Side-chain changes in a minibinder against pyridoxamine 5'-phosphate oxidase

The starting design is a 73-residue minibinder whose two helices lie against strands and a loop of pyridoxamine 5'-phosphate oxidase from Actinomycetes. All structures and outcomes here are computed predictions, untested by experiment.

Target sequence: MKLEILGAGECFRLLGTAELGRIAYTDEALPAVVPVNFVLHNRCIVFRTGEGGKLTAAVRNAVVAFEADDFDARARTGWSVTAVGYARVVRGSVERAELAGLGLRPWAPGKQGDFVVIVPEILQGRRIPDPGRPAVNGHSGNPLRQEQFGDRSPWRRGDG

Starting binder sequence: SLLIEIRLLGRYMEQLARAIDEVAKKLEKVLKNKKDNDDDEKEIKRLEKRLKKGTQNLKSLSKRFEKLVKRAQ

Structure prediction before any mutation:
């Protein structure tokens, strides 16, 4: 079983397959983490918060971290992607209307909320592939056997 | 890139420093207006703990920042 370090393109692809993540932010000088429902839109992470709440205030124009994963506990395989970047609260009615069309459900039914956009500046992704599966590099039918079995190659930089 | 990490860490340290300042201001107000009741004493203890922990975190980030800057030279 090998730990695979993911490139940015694969990180965005995987983020697009998930609906639940976590945001890490600063709350009165200490780190705090809360779950959020999100979508990936224009390479940015978008989620809704409760109406004008403490989370909205804490993340306005702030550096935050975001994480999403999909782990199969039985097979002990899966992936994790983290993003670090700036968060902003959406204010304009046109942008709010655009984001409302993305299908994000409010955390609490029937409540209005704010939209928050995280602009990733650093992406890091890792995957634990299923044992016995060939490494997936986005090329089907690739004749180069070195890539299929020489997976030692993305190898040592991410092991650090 | 390393420069992106330096920029983001610097901005995160700035926002932590501002949060520490706000906690210190809240503590100053509670101490000035203290009425010797359990609620005030609990709030003072809470704010002091957050101030101590926030300051320790900022110190650790400063050490990390210094290392990143040296690596960029």
């Amino acid at each position: 079983m090998k730990l695979e370090i993911l490139g940015a393109g694969e990180c965005f692809r995987l983020l697009g397959t998930a609906e639940l993540g976590r945001i890490a932010y600063t709350d009165e000088a200490l780190p705090a983490v809360v779950p959020v429902n999100f979508v990936l839109h224009n390479r940015c992470i978008v989620f809704r918060t409760g109406e004008g709440g403490k989370l909205t205030a804490a993340v306005r124009n702030a550096v935050v971290a975001f994480e999403a994963d999909d782990f199969d506990a039985r097979a002990r395989t899966g992936w994790s992607v983290t993003a670090v970047g700036y968060a902003r609260v959406v204010r304009g009615s046109v942008e709010r209307a655009e984001l409302a069309g993305l299908g994000l459900r409010p955390w609490a039914p029937g409540k209005q909320g704010d939209f928050v956009v995280i602009v990733p500046e650093i992406l890091q992704g890792r995957r634990i592939p299923d044992p016995g599966r060939p490494a997936v590099n986005g090329h089907s039918g690739n004749p180069l056997r070195q890539e299929q079995f020489g997976d030692r190659s993305p190898w040592r930089r991410g092991d650090g | 890139s390393l420069l992106i990490e330096i920029r983001l860490l610097g901005r995160y340290m700035e926002q932590l420093a501002r949060a520490i300042d706000e906690v210190a201001k809240k503590l100053e107000k509670v101490l000035k207006n203290k009425k010797d009741n359990d609620d005030d004493e609990k709030e003072i203890k809470r704010l002091e703990k957050r101030l101590k922990k926030g300051t320790q975190n900022l110190k650790s980030l400063s050490k990390r920042f210094e290392k990143l800057v040296k690596r960029a030279q």

On the binder's first helix, Ile4, Leu8, Arg11, Tyr12 and Gln15 cover a strand surface formed by target Ala62, Val63, Tyr86, Glu121 and Ile122. The target's Asp27 to Leu30 segment, which includes the loop, meets binder Leu16, Ala19, Val23 and Lys26 from the first helix and Arg46, Arg50 and Lys53 from the second. Each variant is made from, and compared with, the best binder so far, called the reference.

Leucine in place of Ile4, arginine in place of Gln15 and phenylalanine in place of Arg46 leave a weaker predicted binder. In the reference, Gln15 hydrogen-bonds to the backbone of target Val63, and Arg46 forms a salt bridge with target Glu28. Phenylalanine cannot make that bridge, but the variant has no reliable placement, so the cause is uncertain.

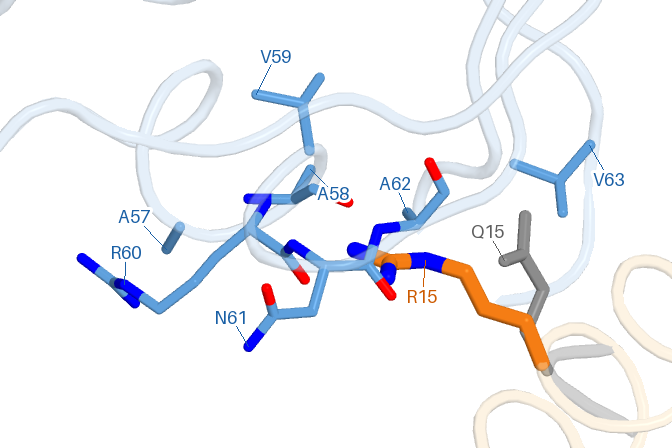
Arginine in place of Gln15 near target Ala62 and Val63, with the old side chain gray, the new one orange and target residues blue. In every panel, a dashed line is a polar contact in that particular model; the description keeps to bonds found in a majority of the models.

Relative to the reference, alanine in place of Leu27, leucine in place of Lys53 and aspartate in place of Leu61 make the modelled interaction stronger. Only position 53 steadily touches the target, resting on its Leu30 before and after. Leucine plausibly suits that nonpolar partner better than lysine does. All three changes carry forward.

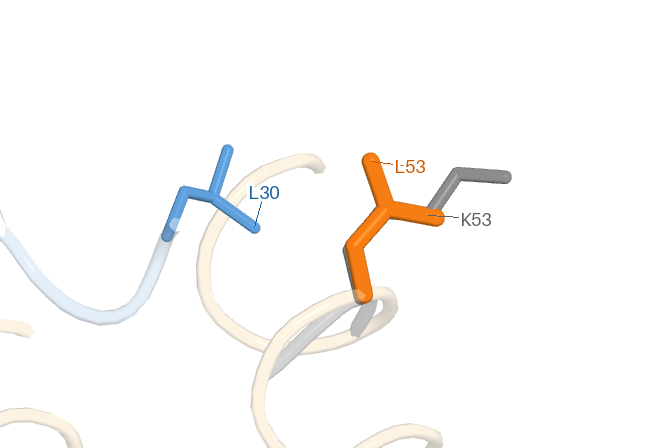
Leucine in place of Lys53, beside target Leu30.

The sequence with histidine in place of Arg11, alanine in place of Arg46 and isoleucine in place of Leu68 is predicted to bind far more loosely. The variant has no dependable pose. Arg11 lies against target Tyr86 in the reference, but removing the charge at 46 is again a suspect.

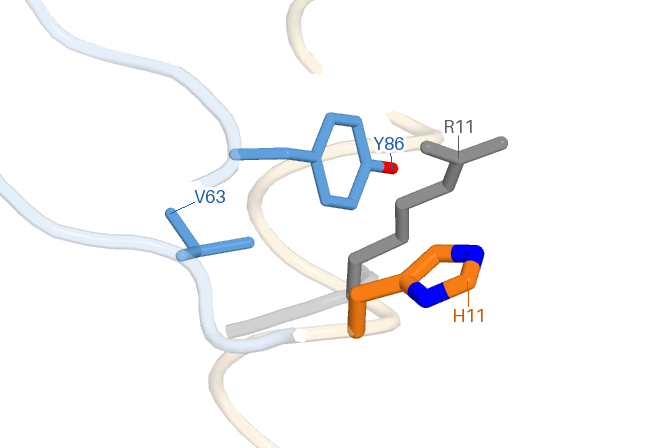
Histidine in place of Arg11, with target Val63 and Tyr86.

The short version for alanine in place of Glu5, lysine in place of Arg50 and alanine in place of Ser60: much worse binding is expected. Arg50 pairs with target Glu28 and hydrogen-bonds to the backbone there, while Glu5 and Ser60 only graze the target. Losing those bonds could matter, though the variant's placement is too uncertain to tell.

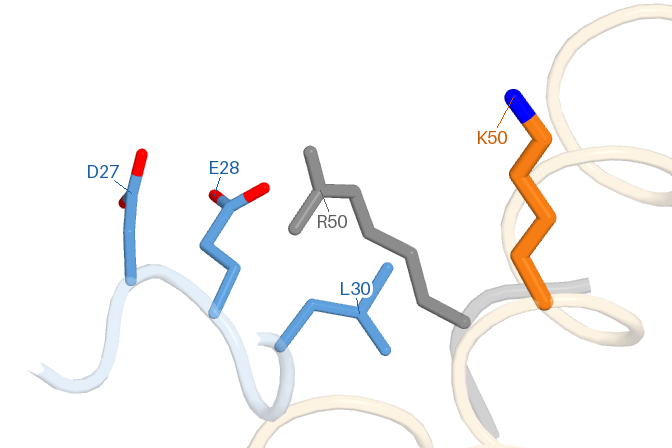
Lysine in place of Arg50, with target Asp27, Glu28 and Leu30.

Leucine in place of Glu5, tyrosine in place of Arg7 and tryptophan in place of Gly54 are computed to be strongly unfavorable. No clear pose emerges. Tyrosine cannot keep Arg7's salt bridge to target Glu121, and tryptophan may not fit where glycine skims target Ala29 and Leu30.

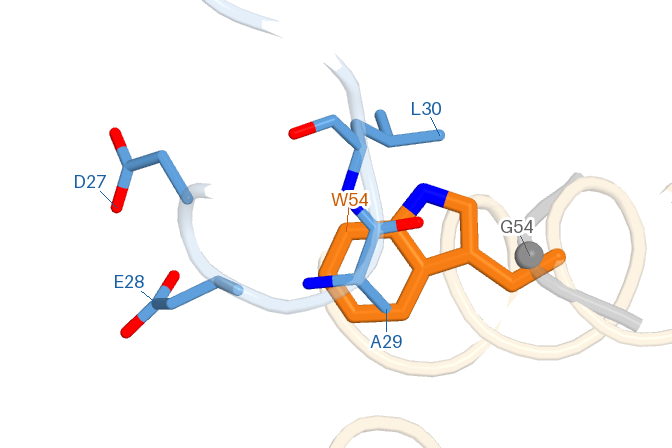
Tryptophan in place of Gly54, beside target Asp27 through Leu30.

Glycine in place of Ile4, lysine in place of Leu16 and glutamine in place of Arg50 leave a far weaker predicted binder. It finds no settled position. The changes remove a side chain resting on target Glu121, put a charge where leucine covers target Ala29, and neutralize a partner of target Glu28. Any of these could hurt.

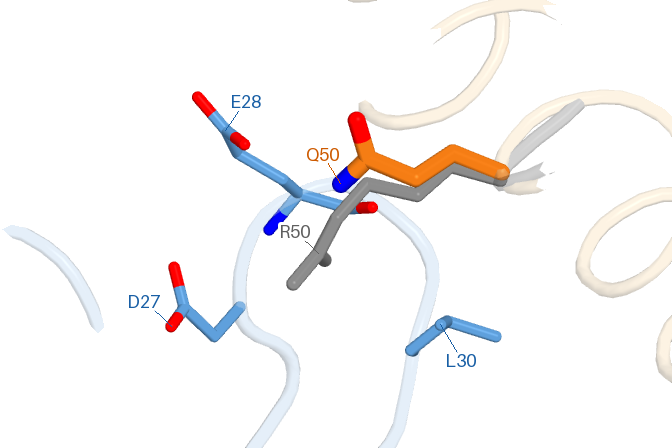
Glutamine in place of Arg50, with target Asp27, Glu28 and Leu30.

Compared with the reference, tryptophan in place of both Glu5 and Leu68, with tyrosine in place of Asn57, makes the modelled interaction far weaker. Glu5 only brushes target Ile122, and Asn57 is just within reach of target Leu30 and Pro31. Large rings may crowd these margins, but there is no trustworthy pose to confirm it.

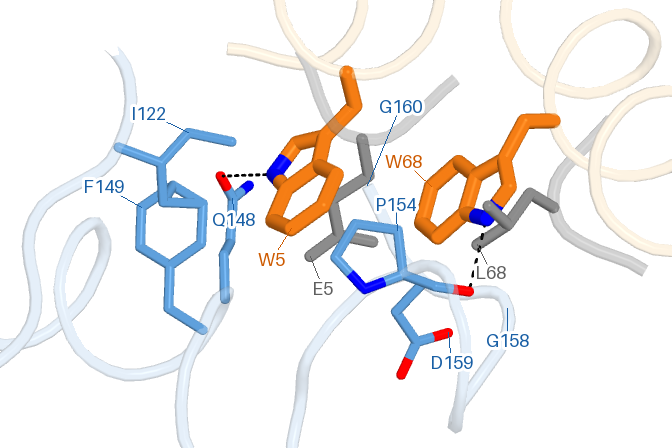
Tryptophans in place of Glu5 and Leu68, with target residues including Ile122, Gln148 and Phe149.

The sequence with glycine in place of Arg11, serine in place of Ala19 and lysine in place of Arg50 is predicted to bind more tightly. Serine turns a nonpolar contact with target Ala29 into a hydrogen bond to its backbone, and binder Arg64 gains one to the backbone of target Ser153. These may outweigh reduced contact with target Tyr86 and hydrogen bonds lost at binder positions 15 and 50. Lys50 keeps the salt bridge to target Glu28, so lysine alone probably does not explain its earlier poor showing. This becomes the reference.

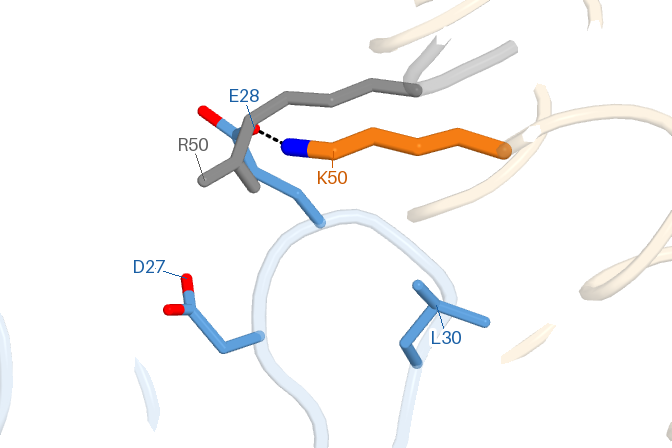
Lysine in place of Arg50, beside target Asp27, Glu28 and Leu30.

In brief, for alanine in place of both Leu53 and Ser60, with glutamine in place of Arg71: much worse predicted binding. The variant cannot be placed reliably. Ser60 has no lasting contact and Arg71 sits near the like charge of target Arg152, so shortening the leucine on target Leu30 seems the likeliest cost.

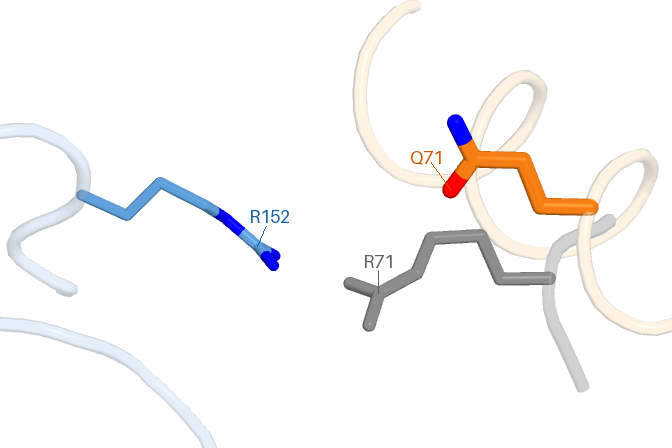
Glutamine in place of Arg71, with target Arg152.

Isoleucine in place of Leu51, tyrosine in place of Phe65 and glutamate in place of Arg71 are favorable in the prediction. None of these new second-helix residues holds a target contact, but the like-charge pairing with target Arg152 disappears. That relief may explain the gain, despite lost contacts with target Ser153 and Trp155. All three are kept.

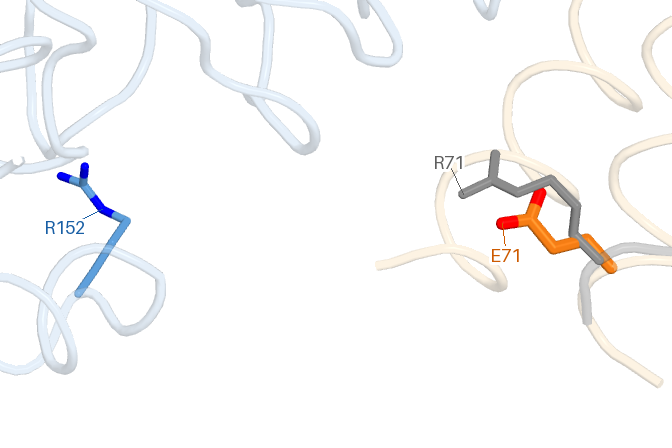
Glutamate in place of Arg71, with target Arg152.

Lysine in place of Arg7, glutamate in place of Lys45 and arginine in place of Lys50 leave a predicted binder about as good as before. Lys7 preserves the salt bridge to target Glu121, and position 45 stays off the interface. Arg50 regains its bonds to the backbone of target Asp27 and Glu28 without evident benefit. The reference stands.

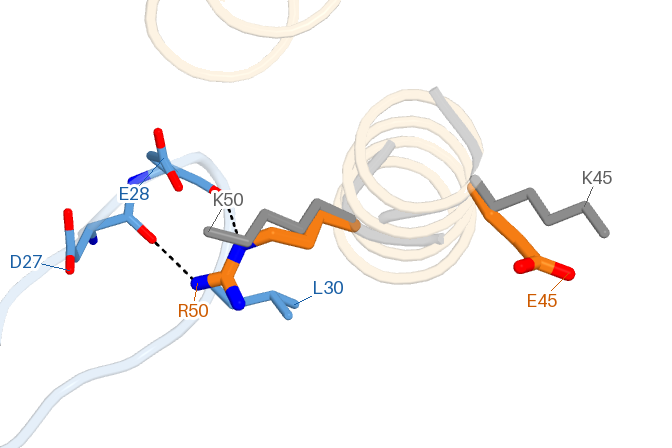
Arginine in place of Lys50 and glutamate in place of Lys45, with target Asp27, Glu28 and Leu30.

Relative to the reference, arginine in place of both Gly11 and Lys50, with glutamine in place of Glu71, makes the modelled interaction neither clearly stronger nor weaker. Packing on target Tyr86 returns, as do the hydrogen bonds from binder positions 15 and 50, so extra contacts need not bring a gain. The changes are not kept.

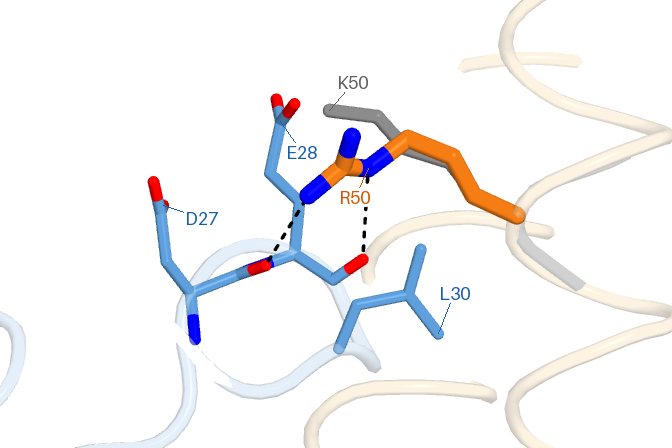
Arginine in place of Lys50, with target Asp27, Glu28 and Leu30.

The sequence with asparagine in place of Gln15, alanine in place of Ser60 and glutamate in place of Arg64 is expected to bind more tightly. The shorter Asn15 stays against target Ala62 but gives up packing and a backbone hydrogen bond at target Val63, which binder Leu8 now touches. Positions 60 and 64 have no persistent partner, and the contacts do not readily explain the gain. This is the new reference.

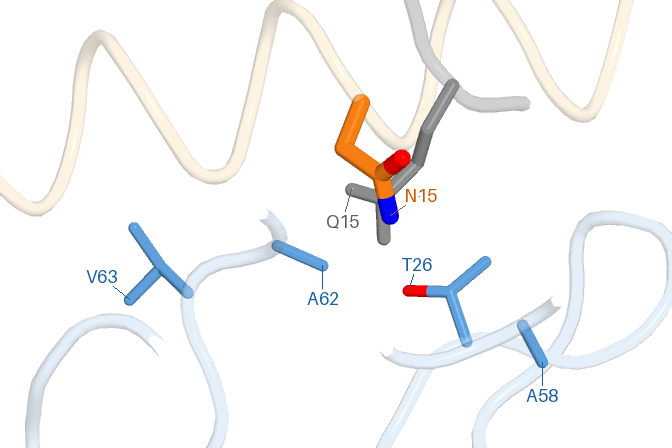
Asparagine in place of Gln15, with target Thr26, Ala58, Ala62 and Val63.

The short version for phenylalanine in place of Tyr12, glutamate in place of Ser19 and alanine in place of Gly54: much worse computed binding. Yet Phe12 still meets target Val63, Glu19 adds contacts with target Thr26 and the Glu28 backbone, and Ala54 rests on target Ala29. The contacts offer no clear cause, though confining a carboxylate beside an acidic loop may be costly.

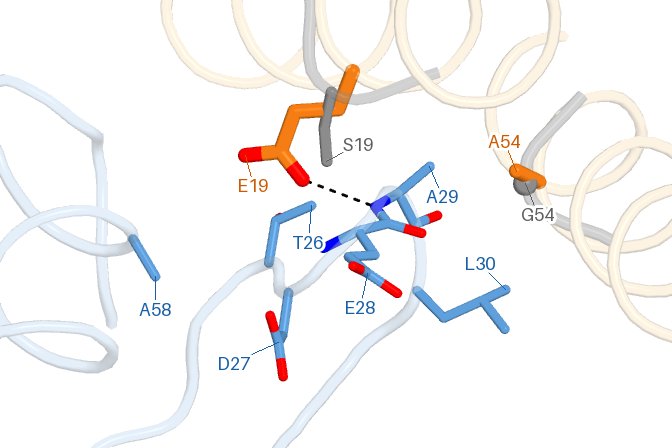
Glutamate in place of Ser19 and alanine in place of Gly54, with target Thr26 through Leu30.

Glycine in place of Ile4, tyrosine in place of Ser19 and methionine in place of Val23 are predicted to be highly unfavorable. No convincing pose remains. Ser19 and Val23 sit against target Ala29 and Glu28, where larger residues may lack room, and glycine removes the side chain that now lies on target Gln148.

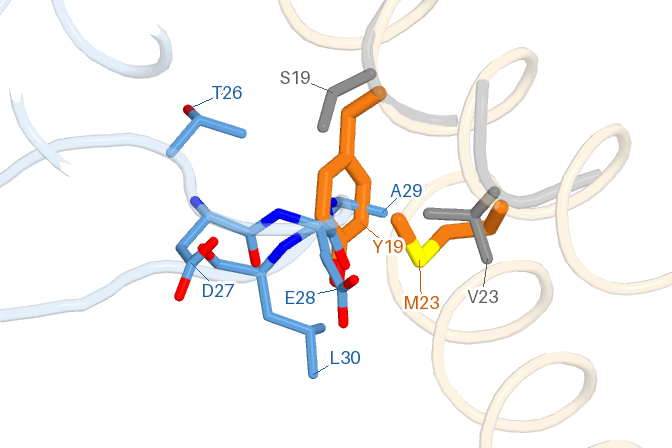
Tyrosine in place of Ser19 and methionine in place of Val23, with target Thr26 through Leu30.

Tyrosine in place of Glu5, tryptophan in place of Leu16 and methionine in place of Ile20 leave a much weaker modelled binder. Leu16 covers target Ala29 and Ile20 lightly touches it. Added bulk may push the helix off the loop, although the variant's own placement is unresolved.

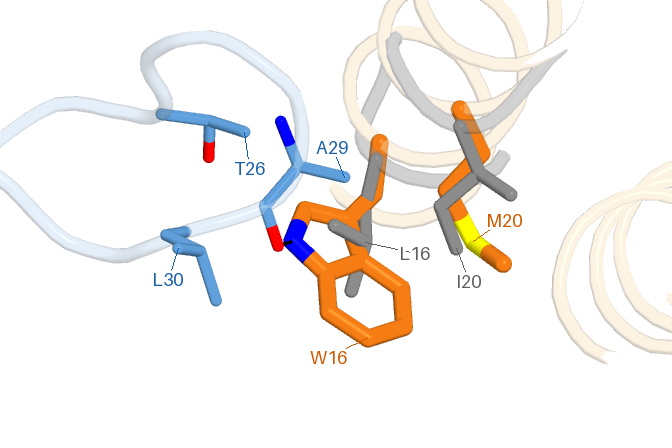
Tryptophan in place of Leu16 and methionine in place of Ile20, with target Thr26, Ala29 and Leu30.

Against the reference, phenylalanine in place of Glu5, proline in place of Gly11 and histidine in place of Leu16 make the predicted interaction far weaker. They meet target Ile122, Tyr86 and Ala29 respectively, with His16 adding a backbone hydrogen bond. However, binder Arg46 loses target Glu28 and binder Leu53 loses target Leu30. A proline kink or the histidine ring may shift the binder enough to loosen its second helix.

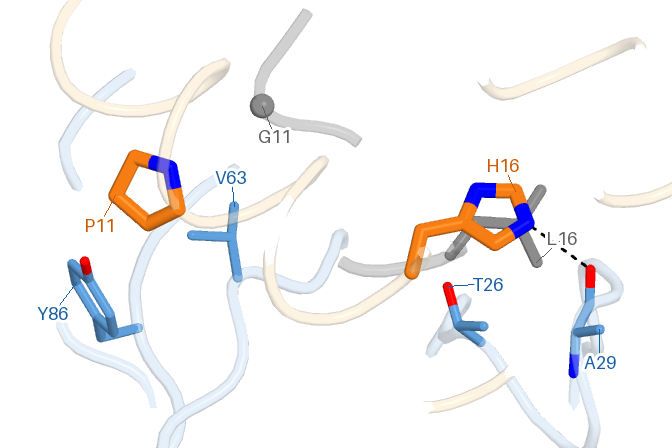
Histidine in place of Leu16 and proline in place of Gly11, with target Thr26, Ala29, Val63 and Tyr86.

The sequence with tyrosine in place of Ile4, histidine in place of Arg46 and glutamate in place of Lys50 is predicted to bind far more loosely. It has no well-defined pose. Arg46 and Lys50 both pair with target Glu28, and a mostly neutral histidine alongside an acid probably turns attraction into repulsion.

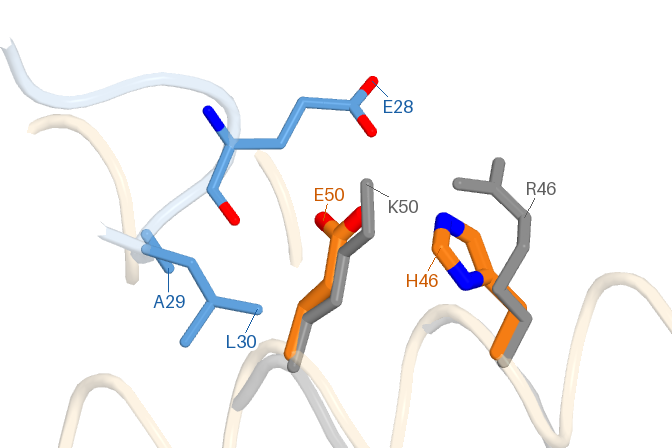
Glutamate in place of Lys50 and histidine in place of Arg46, with target Glu28, Ala29 and Leu30.

The best design overall is the variant that introduces Asn15, Ala60 and Glu64. It also inherits Gly11, Ser19, Ala27, Lys50, Ile51, Leu53, Asp61, Tyr65 and Glu71. It is predicted to bind far better than the start, with a confidently modelled interface.

Final binder sequence: SLLIEIRLLGGYMENLARSIDEVAKKAEKVLKNKKDNDDDEKEIKRLEKKIKLGTQNLKADSKEYEKLVKEAQ

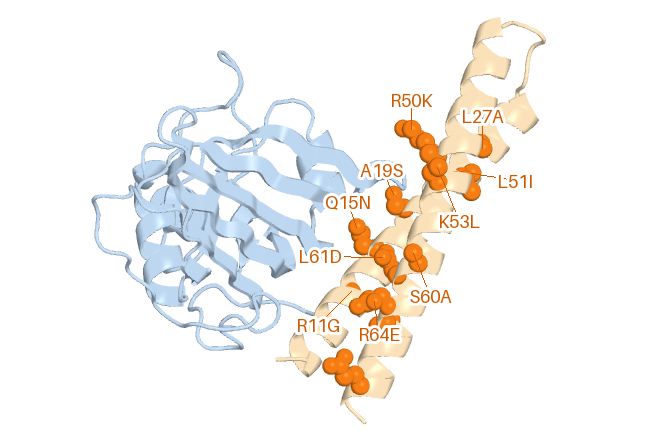
The final complex, with the target pale blue, the binder pale orange and side chains that differ from the start as orange spheres.

Because the changes always come in groups, preferences at single positions are inferences. The predictions favor a close, positively charged fit around the target's loop. Binder Lys26, Arg46 and either lysine or arginine at 50 pair with target Glu28, with Val23 packed alongside. Leucine at 16 and a small hydrogen-bonding serine at 19 suit target Ala29, and leucine at 53 suits target Leu30.

On the strands, the favored design keeps nonpolar Leu8 and aromatic Tyr12 around target Val63, a short amide at 15 beside target Ala62, and a positive residue at 7 for target Glu121. The predictions argue against losing positive charge at 46 or 50, adding bulk at 16, 19 or 54, putting an acid at 19 or proline within the first helix, and leaving a positive charge at 71 near target Arg152.